The target is a DUF5333 domain-containing protein from Tateyamaria, and the sequence used here may be just one domain of it. The binding site is mostly helical: a stretch from Pro29 to Ile40, another from Gln95 to Ala103, and a third around Lys123, with Asp27 and Gln126 in nearby loops.

Target sequence: MRAMTMTMALILSLSAGAISAKPHLRDVPEVDGTLLAVGIADEIRKNCPAISARMVKALGVVRAVGARARALGYSDAEIDAYRKSDTEKARLRAQRDAYLAEAGATPGASDGYCRLGREEIEKGGQVGALLRMN

The binder is a nanobody, numbered sequentially along its chain, as is the target. All structures and binding outcomes here are computed predictions, not measurements.

Starting design: DVQLQESGGGLVQAGGSLRLSCAASGSLSFRGLAGWWRQAPGKEREFVARILNELITSLADSVKGRFTISIDSAENTLALQMNRLKPEDTAVYYCFAIEDGRYWGQGTQVTVSS

Structure prediction before any mutation:
Amino acid sequence: MRAMTMTMALILSLSAGAISAKPHLRDVPEVDGTLLAVGIADEIRKNCPAISARMVKALGVVRAVGARARALGYSDAEIDAYRKSDTEKARLRAQRDAYLAEAGATPGASDGYCRLGREEIEKGGQVGALLRMN
Amino acid sequence: DVQLQESGGGLVQAGGSLRLSCAASGSLSFRGLAGWWRQAPGKEREFVARILNELITSLADSVKGRFTISIDSAENTLALQMNRLKPEDTAVYYCFAIEDGRYWGQGTQVTVSS
Repeated sequence: MRAMTMTMALILSLSAGAISAKPHLRDVPEVDGTLLAVGIADEIRKNCPAISARMVKALGVVRAVGARARALGYSDAEIDAYRKSDTEKARLRAQRDAYLAEAGATPGASDGYCRLGREEIEKGGQVGALLRMN
Repeated sequence: DVQLQESGGGLVQAGGSLRLSCAASGSLSFRGLAGWWRQAPGKEREFVARILNELITSLADSVKGRFTISIDSAENTLALQMNRLKPEDTAVYYCFAIEDGRYWGQGTQVTVSS
């Protein structure tokens, strides 16, 4: 008498939660906002003789952005595409310039840059952390 | 078309709190520079608060310690929390956002009674 072993195929319904695409790097505040802060600080130090960049810190922050993006699960290809994108560079420059203009720092008006730089240093946020008074 | 719409204004006693919201529609978001200006009767429009990329914030000296600006990216809204309101805070409050151009809301009235 052959016993027919009915192997019950266990259908594992993987309740993988709906896979949300991770956001584009431009929508990751820790990455995109850090680049904006570096860009704002660089424009301030270029346009205000009384203010210097903290160059070692700024360089470290720029290098760390790529490493942080990898830690958040972004591939080298995604990071490279973001870093090299002319569209993203133009957007970041436009937002940097909007921040400066809104704060009264416009081309040819170093007083506006110096006032903003002092305010950013006193505030101690991401921009100010990259700057120091001379 | 892209629009900004403020809400949450009203009448409140001095010392009270209000939370203003600014909702963006169309393709507009608060990923760029956004913020609040206000205009009291007979005065020029004055800066209140700005925020860039959820992280870089600035507040006018007159509201530091009392007002907080924030973005809710999931709801695509900009908020202004106003605590310890004073009669001097009475104004029409306008949100703004900057992406491919500058966008303004229509304004919401805030009235602080003594």

At the outset, the binder's CDR2 lies against target Leu36 and Tyr99, while Arg31 in CDR1 and Arg102 in CDR3 form salt bridges with target Asp27 and Glu102, respectively. Each trial mutates the best design so far and is compared with it.

The first trial combines N53H and I56P in CDR2 with F96N in CDR3. It seems that this variant binds much less strongly than the starting design. Binder Ile56 packs against target Leu36, Ala37, Tyr99 and Val127, whereas proline reaches only Gly125. Histidine loses the hydrogen bond from binder Asn53 to target Asp32, and binder Asn96 hardly meets target Glu102. Lost nonpolar packing is a plausible cause, though the three effects cannot be separated.

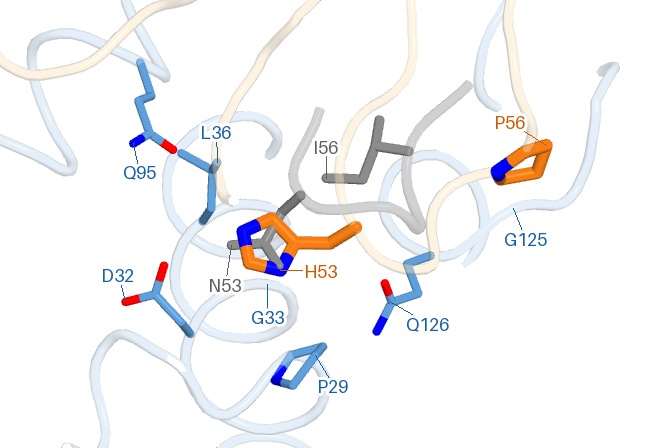
N53H and I56P near target Asp32, Leu36 and Gly125, with old side chains gray, new ones orange and target residues blue. Only one of the repeated predictions is pictured each time, with dashes for its possible hydrogen bonds; the text counts only contacts that most of the models share.

With R31I and R102E, predicted affinity decreases sharply. The model cannot place this variant reliably, so its contacts are unknown. Both arginines had paired with acidic target residues. Isoleucine offers Asp27 no charge, and glutamate would be expected to repel the target's Glu102.

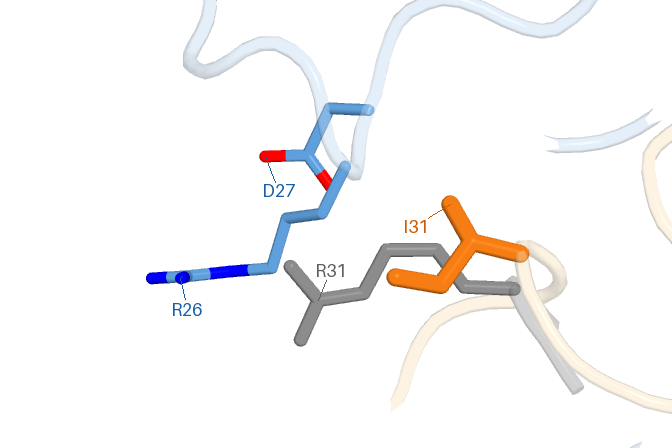
R31I beside target Arg26 and Asp27.

Where E54Q and L55F are made in CDR2, modelled affinity climbs. Binder Leu55 only grazes the target, but the larger phenylalanine ring rests on Pro29, Glu30, Gly33 and Gln126. Binder Ser58 also gains hydrogen bonds to target Tyr99 and Lys123. Position 54 stays marginal, although removing its negative charge may help near an acidic surface. Both mutations are carried forward.

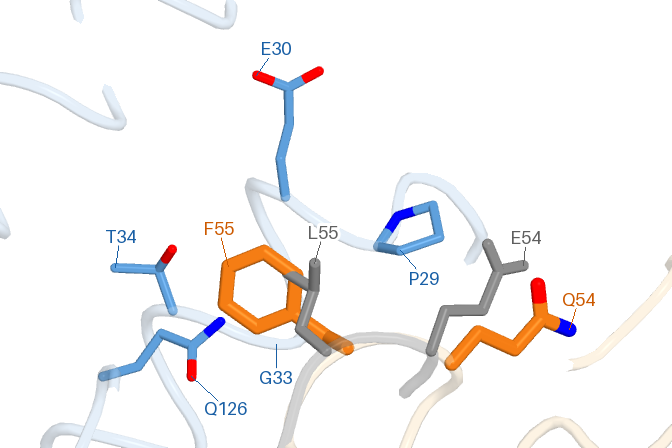
L55F and E54Q with target Pro29, Glu30, Gly33 and Gln126.

Together, R31K, N53G, T57I and R102K enhance predicted affinity. The lysines preserve the salt bridges to target Asp27 and Glu102. Binder position 57 hydrogen-bonds to target Lys123 through its backbone, which isoleucine does as threonine did. Glycine gives up the bonds from binder Asn53 to target Asp32 and Gln95, so the contacts do not explain the gain; it may let CDR2 bend more comfortably. All four are kept.

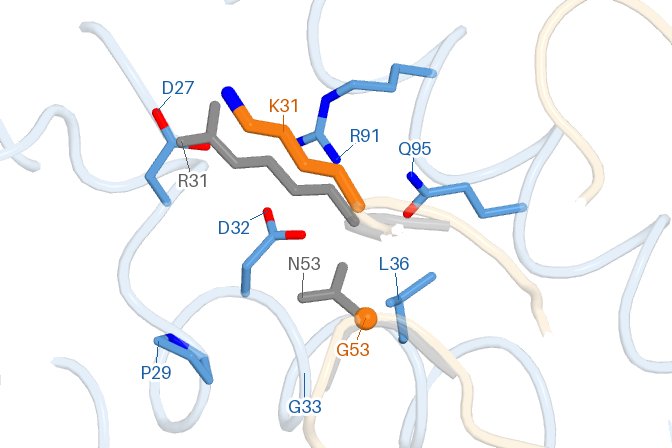
N53G and R31K near target Asp27, Asp32, Leu36 and Gln95.

L52I, I57A and F96Y presumably make the binder far inferior to the best design so far. No dependable binding position emerges. Binder Leu52 had packed on target Leu36 and Tyr99, and isoleucine, which branches closer to the backbone, may fit there differently. Alanine trims position 57, while tyrosine adds a hydroxyl to the ring beside target Glu102.

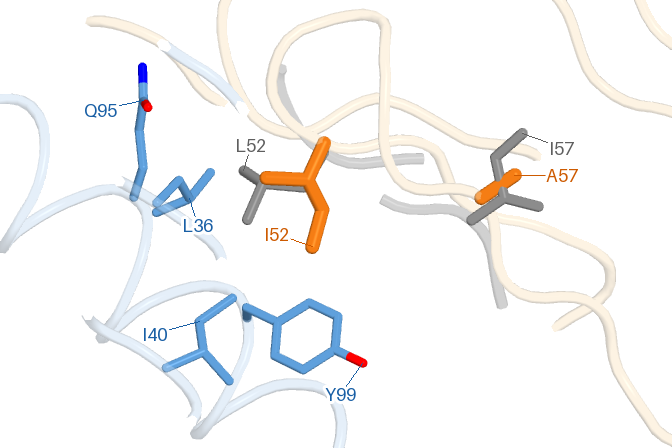
L52I and I57A with target Leu36, Gln95 and Tyr99.

The model says that L52D, I56G, S58D and F96H greatly weaken the interface. It finds no trustworthy arrangement for the complex. Aspartate at 52 brings a charge to the nonpolar patch at target Leu36 and Tyr99, and glycine at 56 removes another side chain covering it. Either could be costly, even before the other two changes.

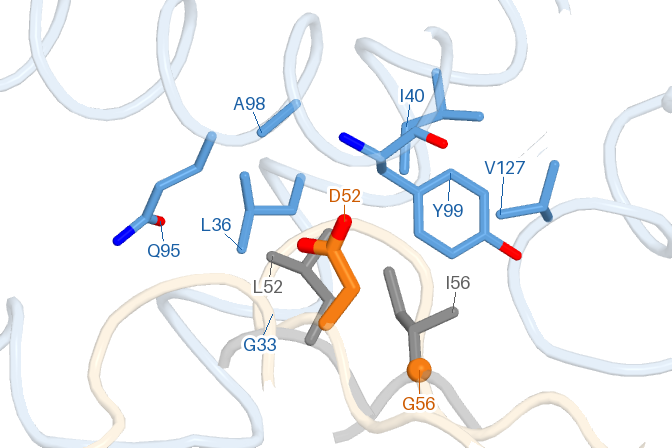
I56G and L52D laid onto the earlier design's pose, near target Leu36, Tyr99 and Val127.

The variant with K31N, G32T, R50N and S58G appears, in the model, to bind far less strongly. Its placement is uncertain. The mutations remove the charge facing target Asp27, shorten the side chain lying along Tyr99 and Ala103, and delete the hydroxyl available to Tyr99 and Lys123.

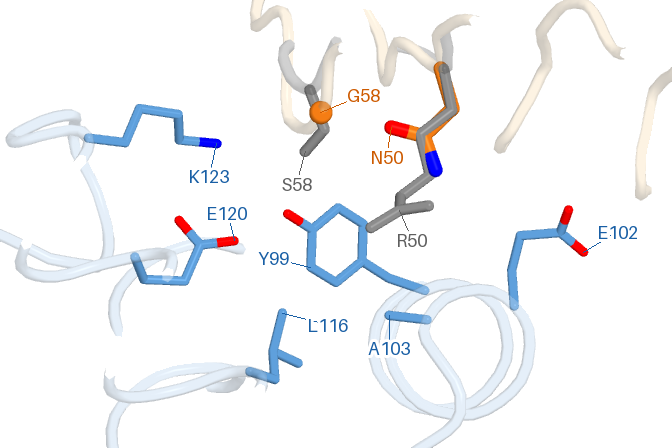
R50N and S58G laid onto the earlier design's pose, near target Tyr99, Ala103 and Lys123.

With S58T in CDR2 and I98V and D100G in CDR3, predicted affinity increases. Threonine retains the hydrogen bonds to target Tyr99 and Lys123, valine still touches target Ala98, and binder position 100 makes no lasting contact either way. The binder's framework Trp37 gains packing against target Glu102. A slightly better-seated CDR3 is one possible explanation, and all three mutations are carried forward.

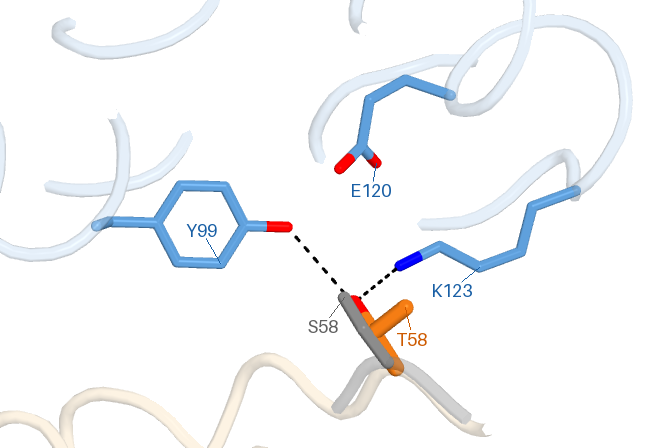
S58T with target Tyr99, Glu120 and Lys123.

Where R50K, L52I and V98L are made, computed affinity falls steeply. The variant has no reliable docked position. Each change conserves chemical class but alters shape, suggesting that charge and hydrophobicity alone are not enough somewhere along target Leu36, Ala98, Tyr99 and Ala103.

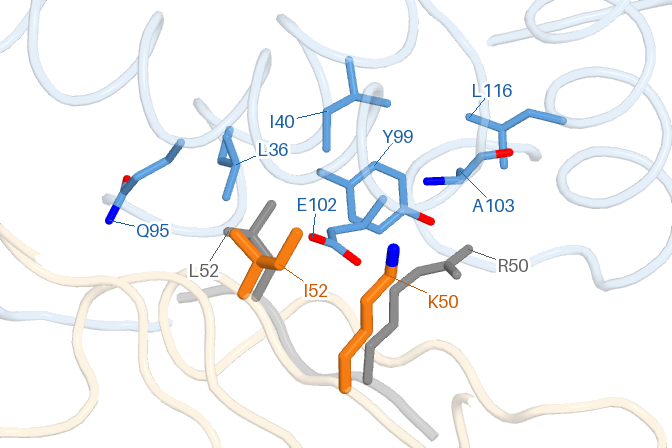
L52I and R50K with target Leu36, Tyr99 and Ala103.

L52M, V98S and K102R together greatly reduce predicted affinity. Methionine keeps leucine's contacts with target Leu36, Gln95 and Tyr99, and arginine keeps the salt bridge. However, serine loses touch with target Ala98, as does binder Leu33, and binder Trp37 lets go of target Glu102. This loosening may outweigh a new hydrogen bond from binder Arg50 to target Tyr99.

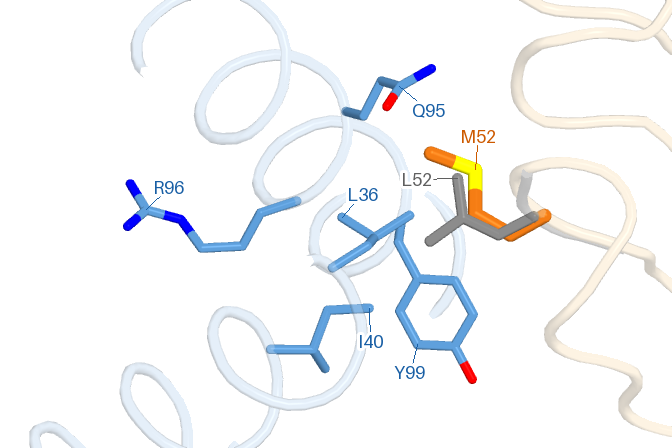
L52M with target Leu36, Gln95 and Tyr99.

L33V, Q54R, T58S and E99Q presumably leave the binder inferior to the best design so far. The mutated positions keep their target partners, and position 99 still has none. The losses lie elsewhere: binder Trp37 leaves target Glu102, and binder Phe55 leaves target Gly33. Perhaps the shorter valine at 33 changes how the binder sits against the helix.

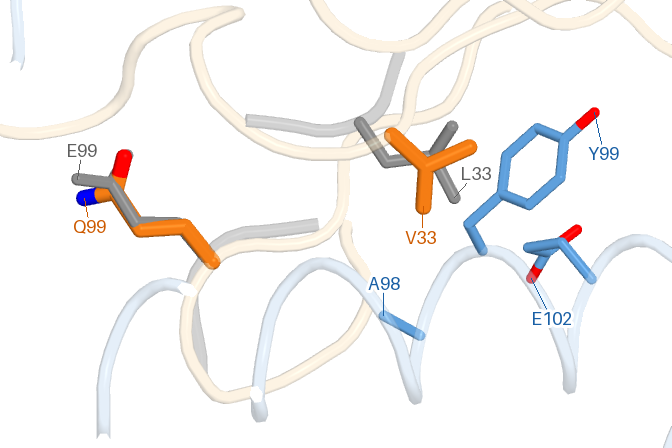
L33V and E99Q near target Ala98, Tyr99 and Glu102.

The model says that L33T and L52Q weaken the interface severely. It cannot settle on a bound structure. The two binder leucines flank target Tyr99, and polar replacements would be harder to bury there, since they must shed water without an assured hydrogen-bonding partner.

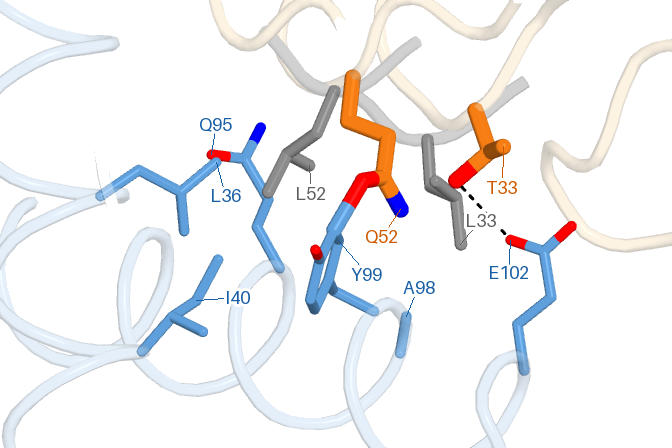
L52Q and L33T with target Leu36, Ala98 and Tyr99.

It seems from the model that the G32N, L52M, T58Y and F96H variant binds much less strongly. Its contacts cannot be assigned with confidence. Tyrosine may be too bulky where binder Thr58 meets target Tyr99 and Lys123, and histidine makes the ring beside target Glu102 smaller and more polar.

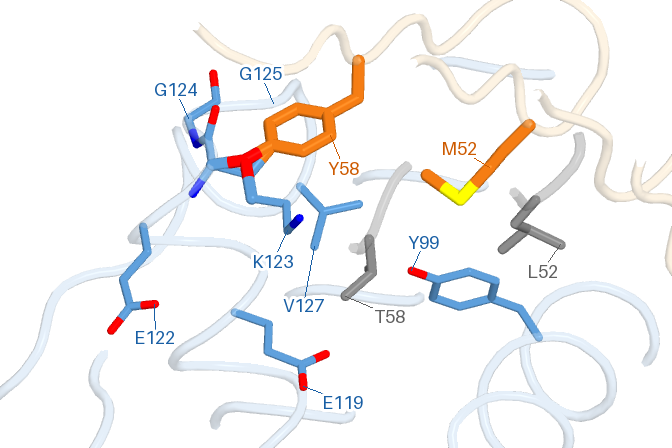
L52M and T58Y near target Tyr99, Lys123 and Val127.

With R50F, I56N and V98I, predicted affinity decreases greatly. No credible complex forms in the model. Isoleucine at 98 was present in earlier best designs, so suspicion falls on the others: a rigid ring replacing the flexible arginine beside target Tyr99, and a polar amide facing target Leu36 and Ala37.

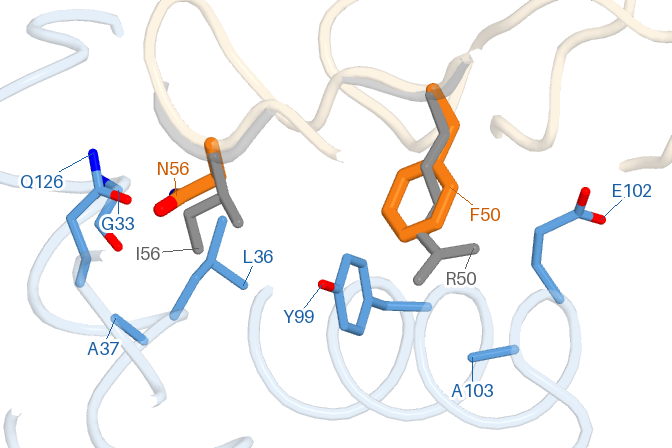
I56N and R50F laid onto the earlier design's pose, near target Leu36, Ala37 and Tyr99.

Where L52S, F55G and I56V are made, modelled affinity drops a long way. The binder's position is left unresolved. All three shrink CDR2 side chains, probably uncovering much of the target surface formed by Pro29, Gly33, Leu36 and Tyr99.

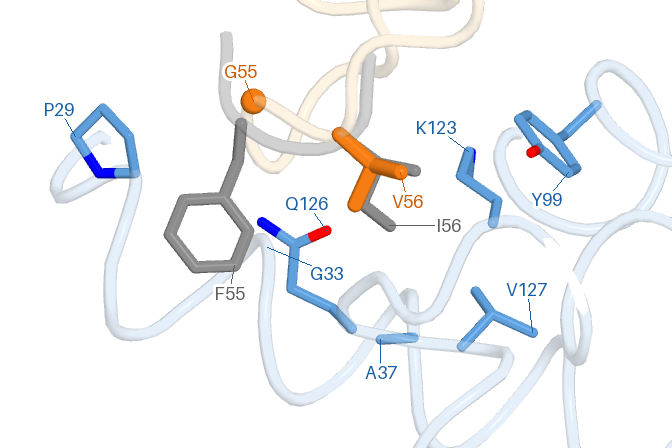
I56V and F55G laid onto the earlier design's pose, near target Pro29, Gly33 and Val127.

G32S, L52V and I57V reduce predicted affinity substantially. Binder Val52 still meets target Leu36 and Tyr99 but no longer reaches Gln95, and serine at 32 only brushes Gln95, as glycine did. The backbone hydrogen bonds from binder positions 57 and 55 to target Lys123 and Gln126 disappear, and binder Leu33 loses target Tyr99. Smaller side chains may have let CDR2 shift.

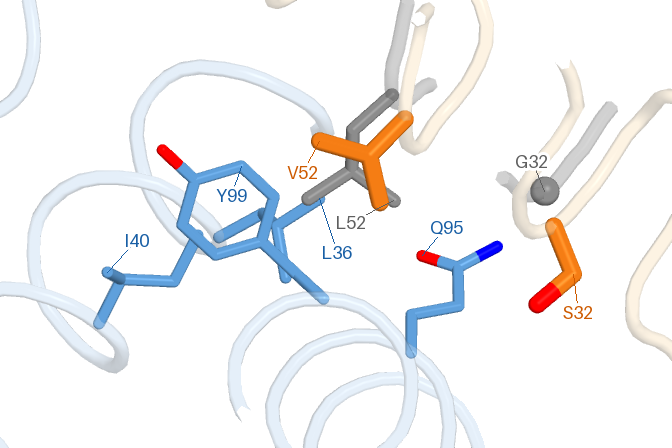
L52V and G32S with target Leu36, Gln95 and Tyr99.

L33F, L52I, F55W and F96L presumably make the binder far inferior to the best design so far. The model offers no dependable placement. Larger rings at 33 and 55 may crowd the target helices, while positions 52 and 96 also change shape, so no single mutation can be blamed.

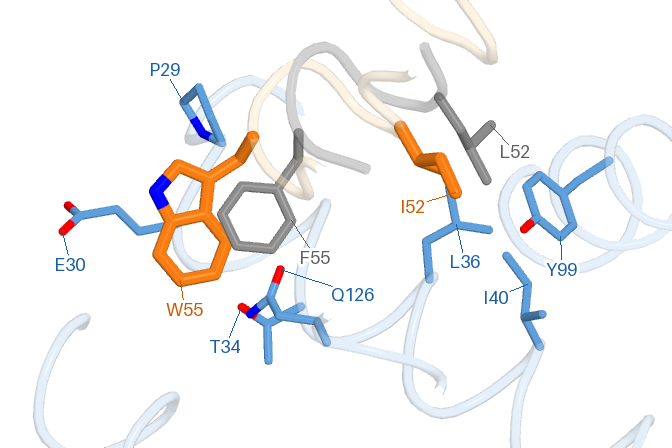
F55W and L52I with target Pro29, Glu30, Leu36 and Tyr99.

The best design overall carries E54Q and L55F; R31K, N53G, T57I and R102K; and S58T, I98V and D100G. It is predicted to bind far better than the starting design, with a confidently modelled interface.

Final design: DVQLQESGGGLVQAGGSLRLSCAASGSLSFKGLAGWWRQAPGKEREFVARILGQFIITLADSVKGRFTISIDSAENTLALQMNRLKPEDTAVYYCFAVEGGKYWGQGTQVTVSS

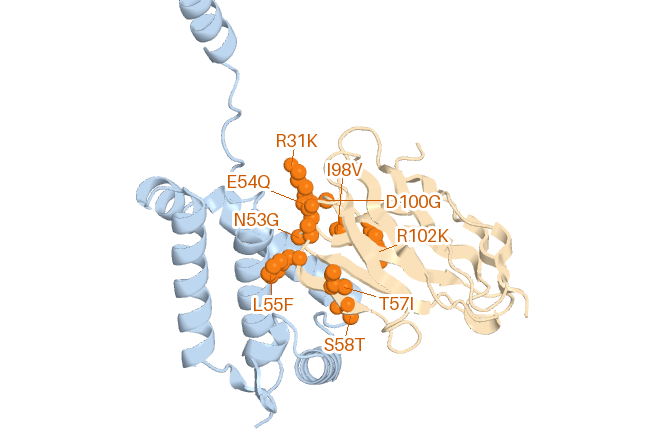
The whole final complex, with the target pale blue, the binder pale orange and side chains that differ from the start as orange spheres.

Against this target, the predictions favor a closely fitted nonpolar core around its Leu36 and Tyr99, supplied by binder Leu33, Leu52 and Ile56, with Arg50 lying alongside. They favor phenylalanine at binder position 55 to cover target Pro29 and Gly33, and a small hydroxyl-bearing residue at 58 to bond with target Tyr99 and Lys123. Positive side chains at binder positions 31 and 102 suit target Asp27 and Glu102. Binder Trp37 and Phe96 also meet that glutamate, and a compact nonpolar residue at 98 suits target Ala98.

The predictions discourage removing or reversing those positive charges, making the core polar, and shrinking its side chains. Every variant that replaces binder Leu33, Arg50, Leu52, Ile56 or Phe96 fares worse, even with similar chemistry. Because the mutations always come in groups, these are patterns rather than proven individual effects, but they favor leaving the core intact and refining its edges.